Mutations in a minibinder against a cyanobacterial AB hydrolase-1 domain-containing protein

The target was an AB hydrolase-1 domain-containing protein from Cyanobacteriota, modelled with this sequence: MTQILAVHGWAGHAEQWTYWRRLMEQRQWPMQVMERGYGNNTPTRPSWTDKAGPRVVIAHSLGLHFLPEPLLQEATALVLLGCFTTFVPEGRNGRSTQAGLKGMRAALGSEGEEAMLKRFFQRSNQPLSLSACPPSPLLKGISSEGRQRLHDDLILLETCRNFPLGWPSKARVLVIQGGQDAVVHPNSHQQLLDQLGSQVERIHRGPDWGHALITTEVLAVVERWIESL

The starting binder had 81 residues: MDDDDPDESQLALMDRVGRKIAAASPEKQARAAELIERLERRFGVRLEIDVGPSGRRFLSADLRDPEASRRALRRLLRFLR

Backbone model:
């Protein structure tokens, strides 16, 4: 029996997956969604229910790096939506990314917090306008624990340099990228592919897609690939 | 117009080809799929045209041999002019 586990990225939430979960369940693919706990939602700790059949991780962005090592280690397939091993490019190409992350950390808990989050969501939704997407529940409130997690996860963005612990080197991998992603630097897109090497079974790029890859179009690609497992 | 920019990244080239495929007529898309099959045999690469729910087509590629993939993508781009 195919099992699916999905995880959102920085400033995301489990409800982003609601439509995907509904359709995956209709295919008889039980889907658990991980909640990091930024807003008022309690963090969740999903688990594989058995080891018979495909165990598929679907990760968006930084979400790949949230997965517990034992869970990731047992995955047989991964779908990487706008993911990376290194978020801040090496050398001078990383300077603006690093400055941006520093500014975002400084804005958390300050008067600039809401404006910073709105700018991040706007960049995440490019080329779509922010008004074309449901508003984030974070704009209605962030718990003190959630704010600490947002801060710590920005540090994780600054410091990640490799696959997370427990990376399953024999798993099949689908990479999905947006050609207009305004969050992940093009060098970080390329570095993921370089580090995956022959493990990447397929890359699917939408030249007009951005970072917001939890969409109906992407779902169709992912479902077709999971069927082929 | 210079379709042969040596500084263009592999991913940027994929994006240009994908936009041209998405904008092409159904007949030209079918001929592009036939050309892709020939290019796969000739260069030993995998390229695919996927269809989204809106009917738009997207390019999917195996990038494990970047030079062969780049040559195949350039041939496809010239056909799509």
């Amino acid at each position: 029996m195919t099992q699916i586990l999905a995880v959102h990225g920085w400033a995301g939430h489990a409800e982003q997956w609601t439509y995907w979960r509904r359709l995956m369940e209709q295919r008889q693919w039980p889907m658990q969604v991980m909640e990091r706990g930024y807003g008022n939602n309690t963090p969740t700790r999903p688990s594989w229910t058995d080891k018979a059949g495909p165990r598929v991780v679907i990760a968006h962005s930084l979400g790949l790096h949230f997965l517990p090592e034992p869970l990731l280690q047992e995955a047989t397939a991964l779908v990487l939506l706008g993911c990376f091993t290194t978020f801040v490019p090496e050398g001078r190409n990383g300077r603006s990314t690093q400055a941006g992350l520093k500014g975002m950390r400084a804005a958390l808990g300050s008067e600039g917090e809401e404006a910073m989050l709105k700018r991040f969501f706007q960049r995440s939704n490019q080329p779509l306008s922010l008004s074309a997407c449901p508003p984030s529940p974070l704009l209605k409130g962030i718990s003190s624990e959630g704010r600490q997690r947002l801060h710590d996860d920005l540090i994780l963005l600054e410091t990640c340099r490799n696959f997370p612990l427990g990376w399953p080197s024999k798993a099949r991998v689908l990479v999905i990228q947006g050609g207009q992603d305004a969050v992940v630097h093009p060098n970080s897109h390329q570095q993921l592919l370089d580090q995956l090497g022959s493990q990447v079974e397929r890359i699917h790029r939408g030249p007009d897609w951005g970072h917001a890859l939890i969409t109906t179009e992407v779902l169709a690609v992912v479902e077709r690939w999971i069927e082929s497992l | 117009m210079d379709d042969d920019d040596p500084d263009e990244s592999q991913l940027a080239l994929m994006d240009r080809v994908g936009r041209k495929i998405a904008a092409a007529s159904p007949e030209k898309q079918a001929r592009a799929a036939e050309l892709i099959e020939r290019l796969e045999r000739r260069f030993g690469v995998r390229l695919e045209i996927d269809v989204g729910p809106s009917g738009r087509r997207f390019l999917s590629a195996d990038l494990r041999d970047p030079e062969a993939s780049r040559r195949a993508l350039r041939r496809l781009l010239r056909f799509l002019r």

All structures and effects described here were predicted by computation, and none was measured in an experiment.

The first design carried S60D, in the binder's second strand, and its predicted affinity was far lower than that of the starting sequence, which remained the baseline. S60 had only grazed target residues R202, I203 and H204, yet with aspartate the binder could not be placed with confidence. Such light contacts explained little, although a charged group may have been hard to accommodate so close to the target's strand.

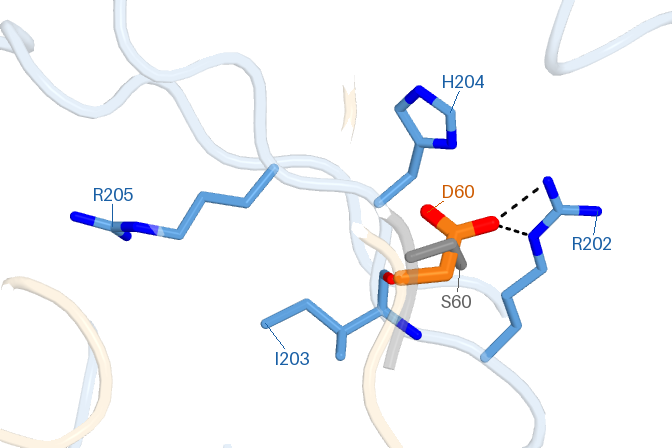
S60D beside target residues R202, I203, H204 and R205, with the old side chain in gray, the new one in orange and the target's residues in blue. In every panel, a dashed line is a polar contact in that particular model; a bond that most other predictions lack is treated as absent in the text.

D15F, in the first helix, was predicted to impair binding severely and was discarded. D15 had formed a salt bridge with the target's R205, whereas the mutant yielded no reliable model of the complex. Phenylalanine is bulky and uncharged, so the loss of this charge pair was a plausible cause.

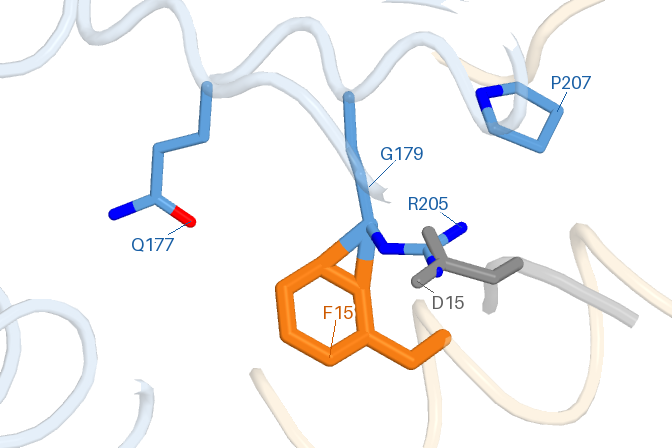
D15F with target residues Q177, G179, R205 and P207.

In the second strand, F58H left predicted affinity about the same, and the baseline stood. F58 had rested against H204, W209 and E217 of the target. Histidine kept the first two contacts and added a hydrogen bond to H204, but no longer lay against E217. The gain and the loss may have roughly cancelled.

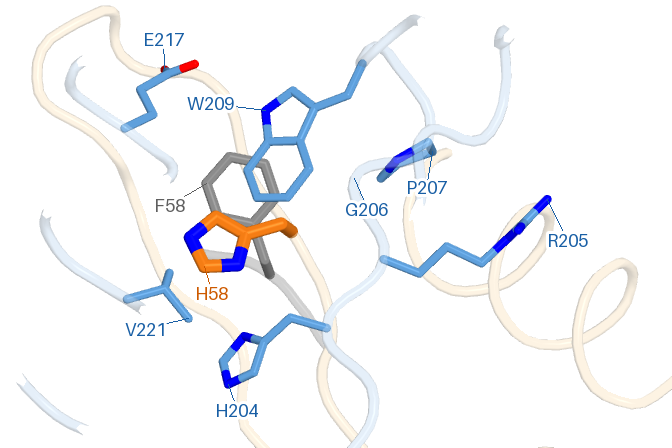
F58H among target residues including H204, W209 and E217.

Predicted affinity fell sharply with L11Y, in the first helix, and the mutation was dropped. L11 had nestled against the target's H189, L193 and R205, while the tyrosine design had no dependable binding mode. A site that suited a branched aliphatic side chain may have lacked room for a long, rigid ring with a polar tip.

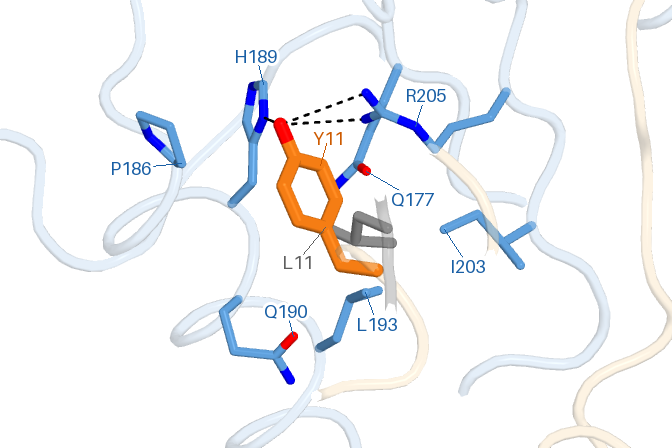
L11Y and its target neighbours, including H189, L193 and R205.

At the same position, L11D was also predicted to impair binding greatly, so leucine stayed. Again no confident arrangement replaced the contacts with target residues H189, L193 and R205. Excess bulk could not account for this result. More probably, aspartate removed nonpolar surface and put a charge where it would have had to shed water.

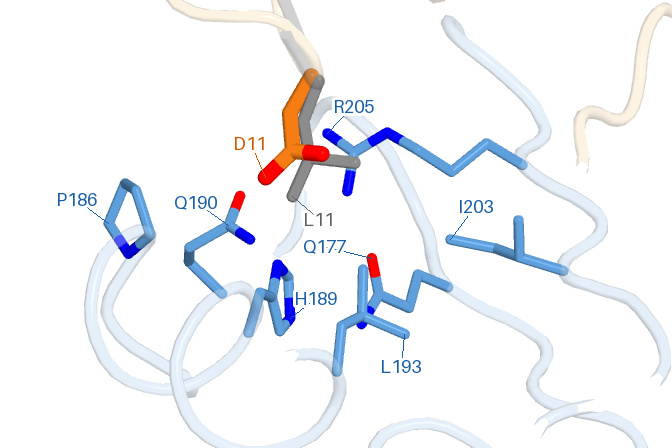
L11D laid onto the baseline's pose, near target residues H189, L193 and R205.

F58S was predicted to improve binding and became the new baseline. Serine gave up phenylalanine's contact with the target's E217, stayed against H204 and W209, and formed a hydrogen bond to H204. Histidine had made the same contacts without benefit, so the hydrogen bond alone did not explain the gain. Perhaps the smaller side chain let the binder's strand settle more easily against the target.

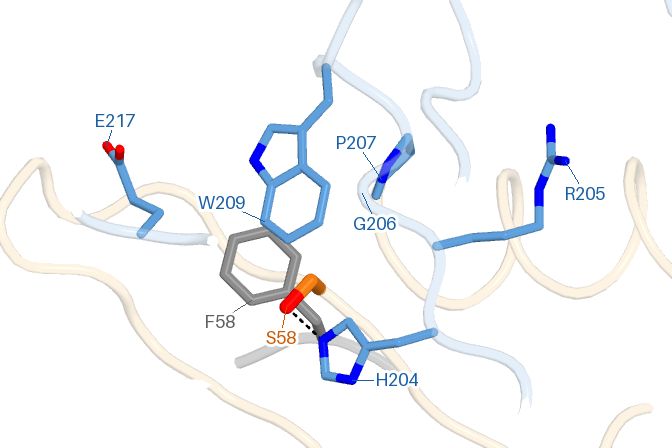
F58S with target residues H204 to P207, W209 and E217.

On this background, M14Y in the first helix lowered predicted affinity and was not kept. M14 had touched the target's I203, whereas tyrosine leaned on R205. Elsewhere, binder S58 lost its packing against target H204, and the contact with target V200 passed from binder L63 to R64. These shifts suggested that the stiff ring disturbed a fit that flexible methionine had allowed.

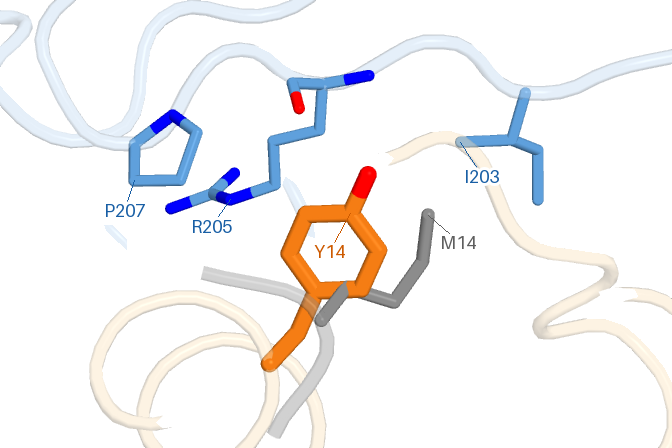
M14Y next to target residues I203, R205 and P207.

L63R, in the loop after the second strand, made no appreciable difference to predicted affinity, and the baseline was unchanged. Like leucine, arginine lay against the target's L193, V200 and I203, presumably through the aliphatic part of its side chain. It added a backbone hydrogen bond with target E201, and binder L11 reached target I203, but binder D50 lost its hydrogen bond to target H204.

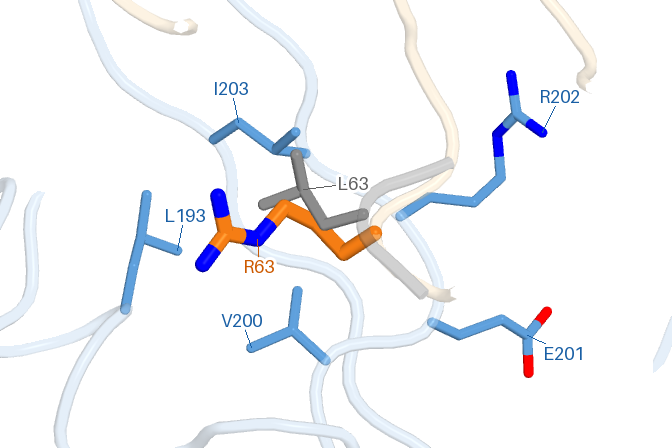
L63R with target residues L193 and V200 to I203.

The design with L11A was predicted to bind about as well as the baseline and was not carried forward. Alanine retained the contact with target R205 but relinquished H189 and L193. Binder L63 also lost touch with target L193, while gaining a backbone hydrogen bond with E201. Leucine's full packing thus appeared dispensable, implying that tyrosine and aspartate had suffered mainly from the bulk or charge they introduced.

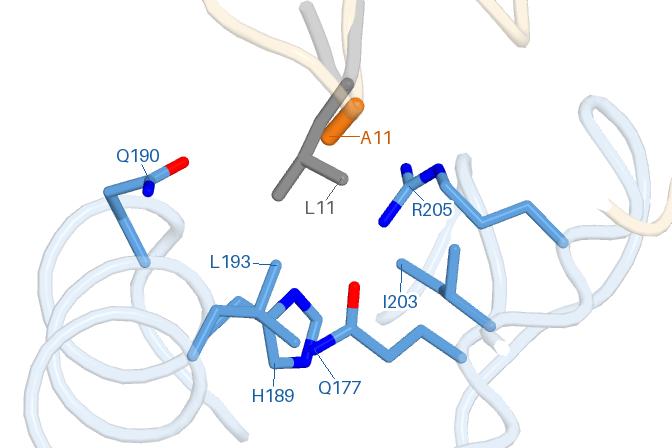
L11A among target residues including H189, L193, I203 and R205.

Predicted affinity was essentially unchanged by R56H, in the second strand, and arginine was retained. R56 had lain against the target's W209 and formed a salt bridge with E217, whereas histidine merely brushed D208 and W209. Binder L11 meanwhile picked up a contact with target Q190. The salt bridge seemed to contribute little, as is common for charge pairs that compete with water.

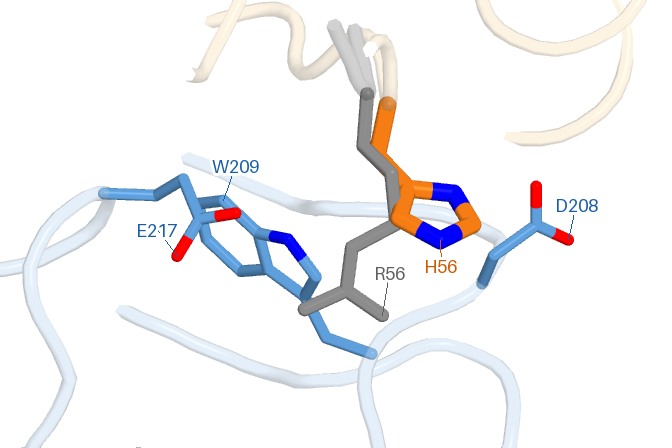
R56H beside target residues D208, W209 and E217.

S54T, in the loop between the two strands, was likewise neutral for predicted binding and left the baseline in place. Serine and threonine each formed a hydrogen bond to the target's E217. Both carry a hydroxyl, and the extra methyl group found no new partner.

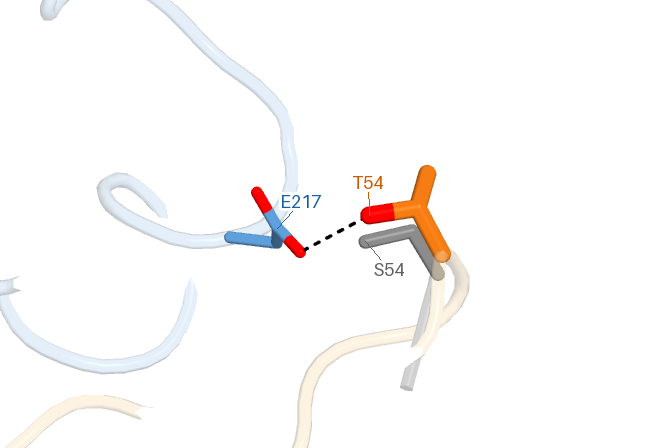
S54T with target residue E217.

The second-strand mutation L59Y was predicted to impair binding and was rejected. Tyrosine preserved leucine's backbone hydrogen bond with target R205 and added a contact with P207, while binder L63 gained a backbone hydrogen bond with target E201. However, D15 and R19 of the binder both lost contact with P207. The ring may have reached the proline at the cost of displacing the first helix.

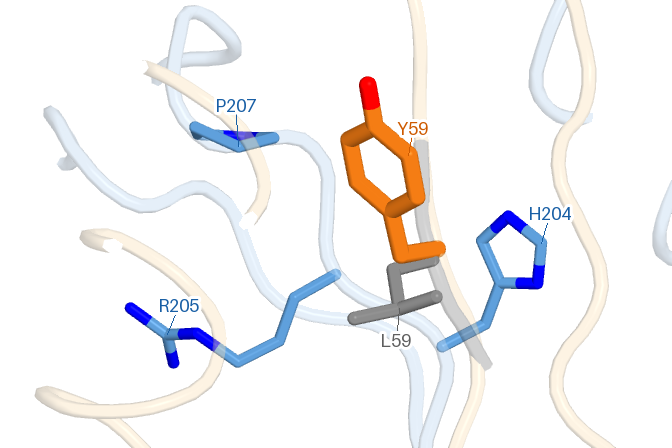
L59Y near target residues H204, R205 and P207.

Combining D50Y, in the first strand, with L63R gave a higher predicted affinity, and both mutations entered the baseline. D50 had touched and hydrogen-bonded to the target's H204 and formed a salt bridge with R224. Tyrosine exchanged the polar bonds for broader packing across H204, V221 and R224. As before, R63 kept leucine's contacts and added the backbone bond with target E201, and binder L11 reached target I203. Since L63R alone had been neutral, the gain probably came from the ring covering this partly nonpolar surface, although D50Y was never examined without R63.

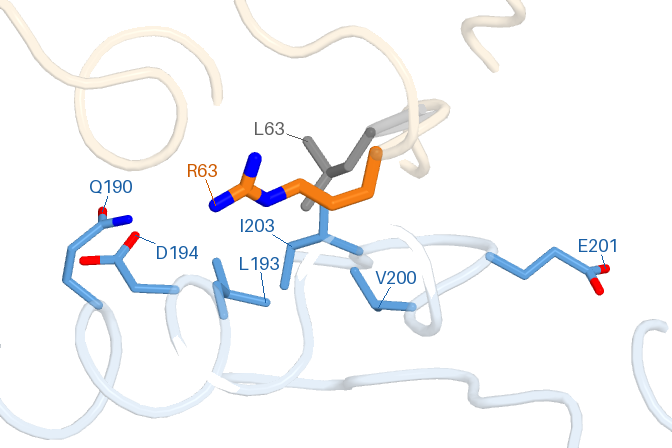
L63R in the design also carrying D50Y, with target residues including L193, V200, E201 and I203.

R63H was predicted to improve binding further, and this design became the baseline. Histidine maintained the contacts with target V200 and I203 and the backbone hydrogen bond with E201, but no longer reached L193. No new contact accounted for the improvement. A compact, largely neutral ring may have been less costly to hold against this hydrophobic patch than a flexible, charged arginine, though that would not explain its apparent advantage over leucine.

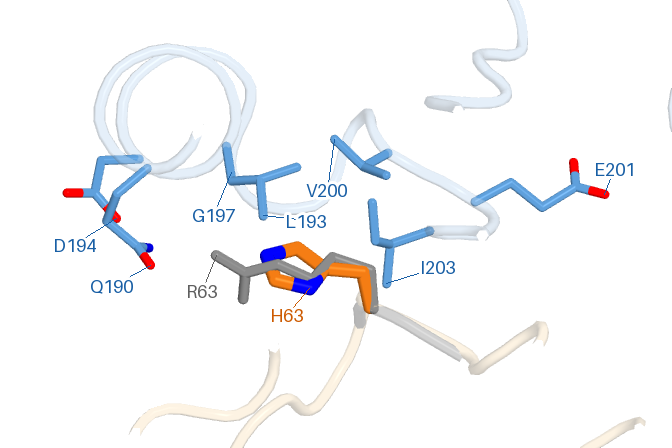
R63H and surrounding target residues, including L193, V200, E201 and I203.

A design pairing Y50I with A61E, in the second strand, had a much lower predicted affinity, and neither mutation was kept. Isoleucine still touched target H204 but lost tyrosine's contacts with V221 and R224. E61 preserved alanine's backbone hydrogen bond with target I203. At the target's R202, a salt bridge with binder E48 appeared and a backbone hydrogen bond with binder S60 disappeared. Reduced packing, the new charge in the paired strand, or both could have been responsible.

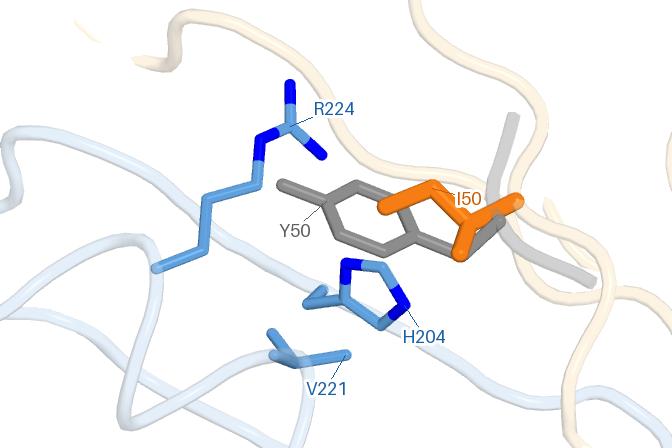
Y50I in the design also carrying A61E, with target residues H204, V221 and R224.

Q29V, in the second helix, raised predicted affinity and was adopted. Neither glutamine nor valine made persistent contact with the target, and the only change at the interface was the loss of a backbone hydrogen bond between binder S60 and target R202. The contacts did not explain the gain, which may have arisen within the binder's own fold.

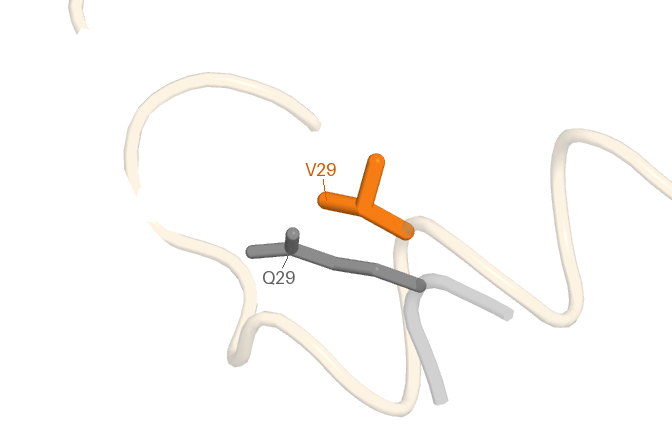
Q29V, with no target residue close enough to be drawn.

The best design overall carried Q29V, D50Y, F58S and L63H. Its interface was modelled with confidence, and its predicted affinity was far higher than that of the starting binder. Its sequence was: MDDDDPDESQLALMDRVGRKIAAASPEKVARAAELIERLERRFGVRLEIYVGPSGRRSLSADHRDPEASRRALRRLLRFLR

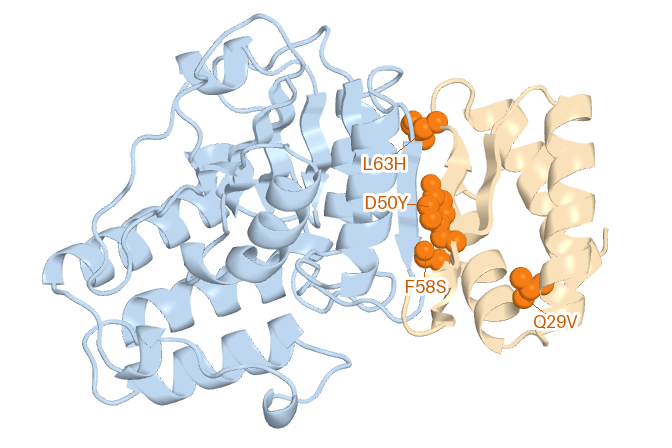
The whole final complex, with the target in pale blue, the binder in pale orange and the side chains that differ from the start as orange spheres.

Taken together, the predictions favored a binder that paired its backbone with the target's, joining binder positions 59, 61 and 63 to target R205, I203 and E201. Small, uncharged side chains suited several positions along this stretch. Serine at 58, against target H204 and W209, outperformed phenylalanine and histidine. Serine at 60, which in the final model touched H204 and hydrogen-bonded to R202, was strongly preferred to aspartate. Tyrosine at 59 was unfavorable, and glutamate at 61 was suspect but never tested alone. On either side, the preferred residues were tyrosine at 50, spanning target H204, V221 and R224, and histidine at 63, against V200 and I203.

In the binder's first helix, the predictions favored aspartate at 15 opposite target R205, flexible methionine at 14, and a nonpolar residue of modest size, leucine or alanine, at 11. The substitutions to avoid were aromatic rings at these three positions and a negative charge at 11. Nearer the target's E217 the demands were looser, with serine or threonine accepted at binder position 54 and the salt bridge from 56 dispensable. Away from the interface, valine was favored over glutamine at 29, for reasons the modelled contacts did not reveal.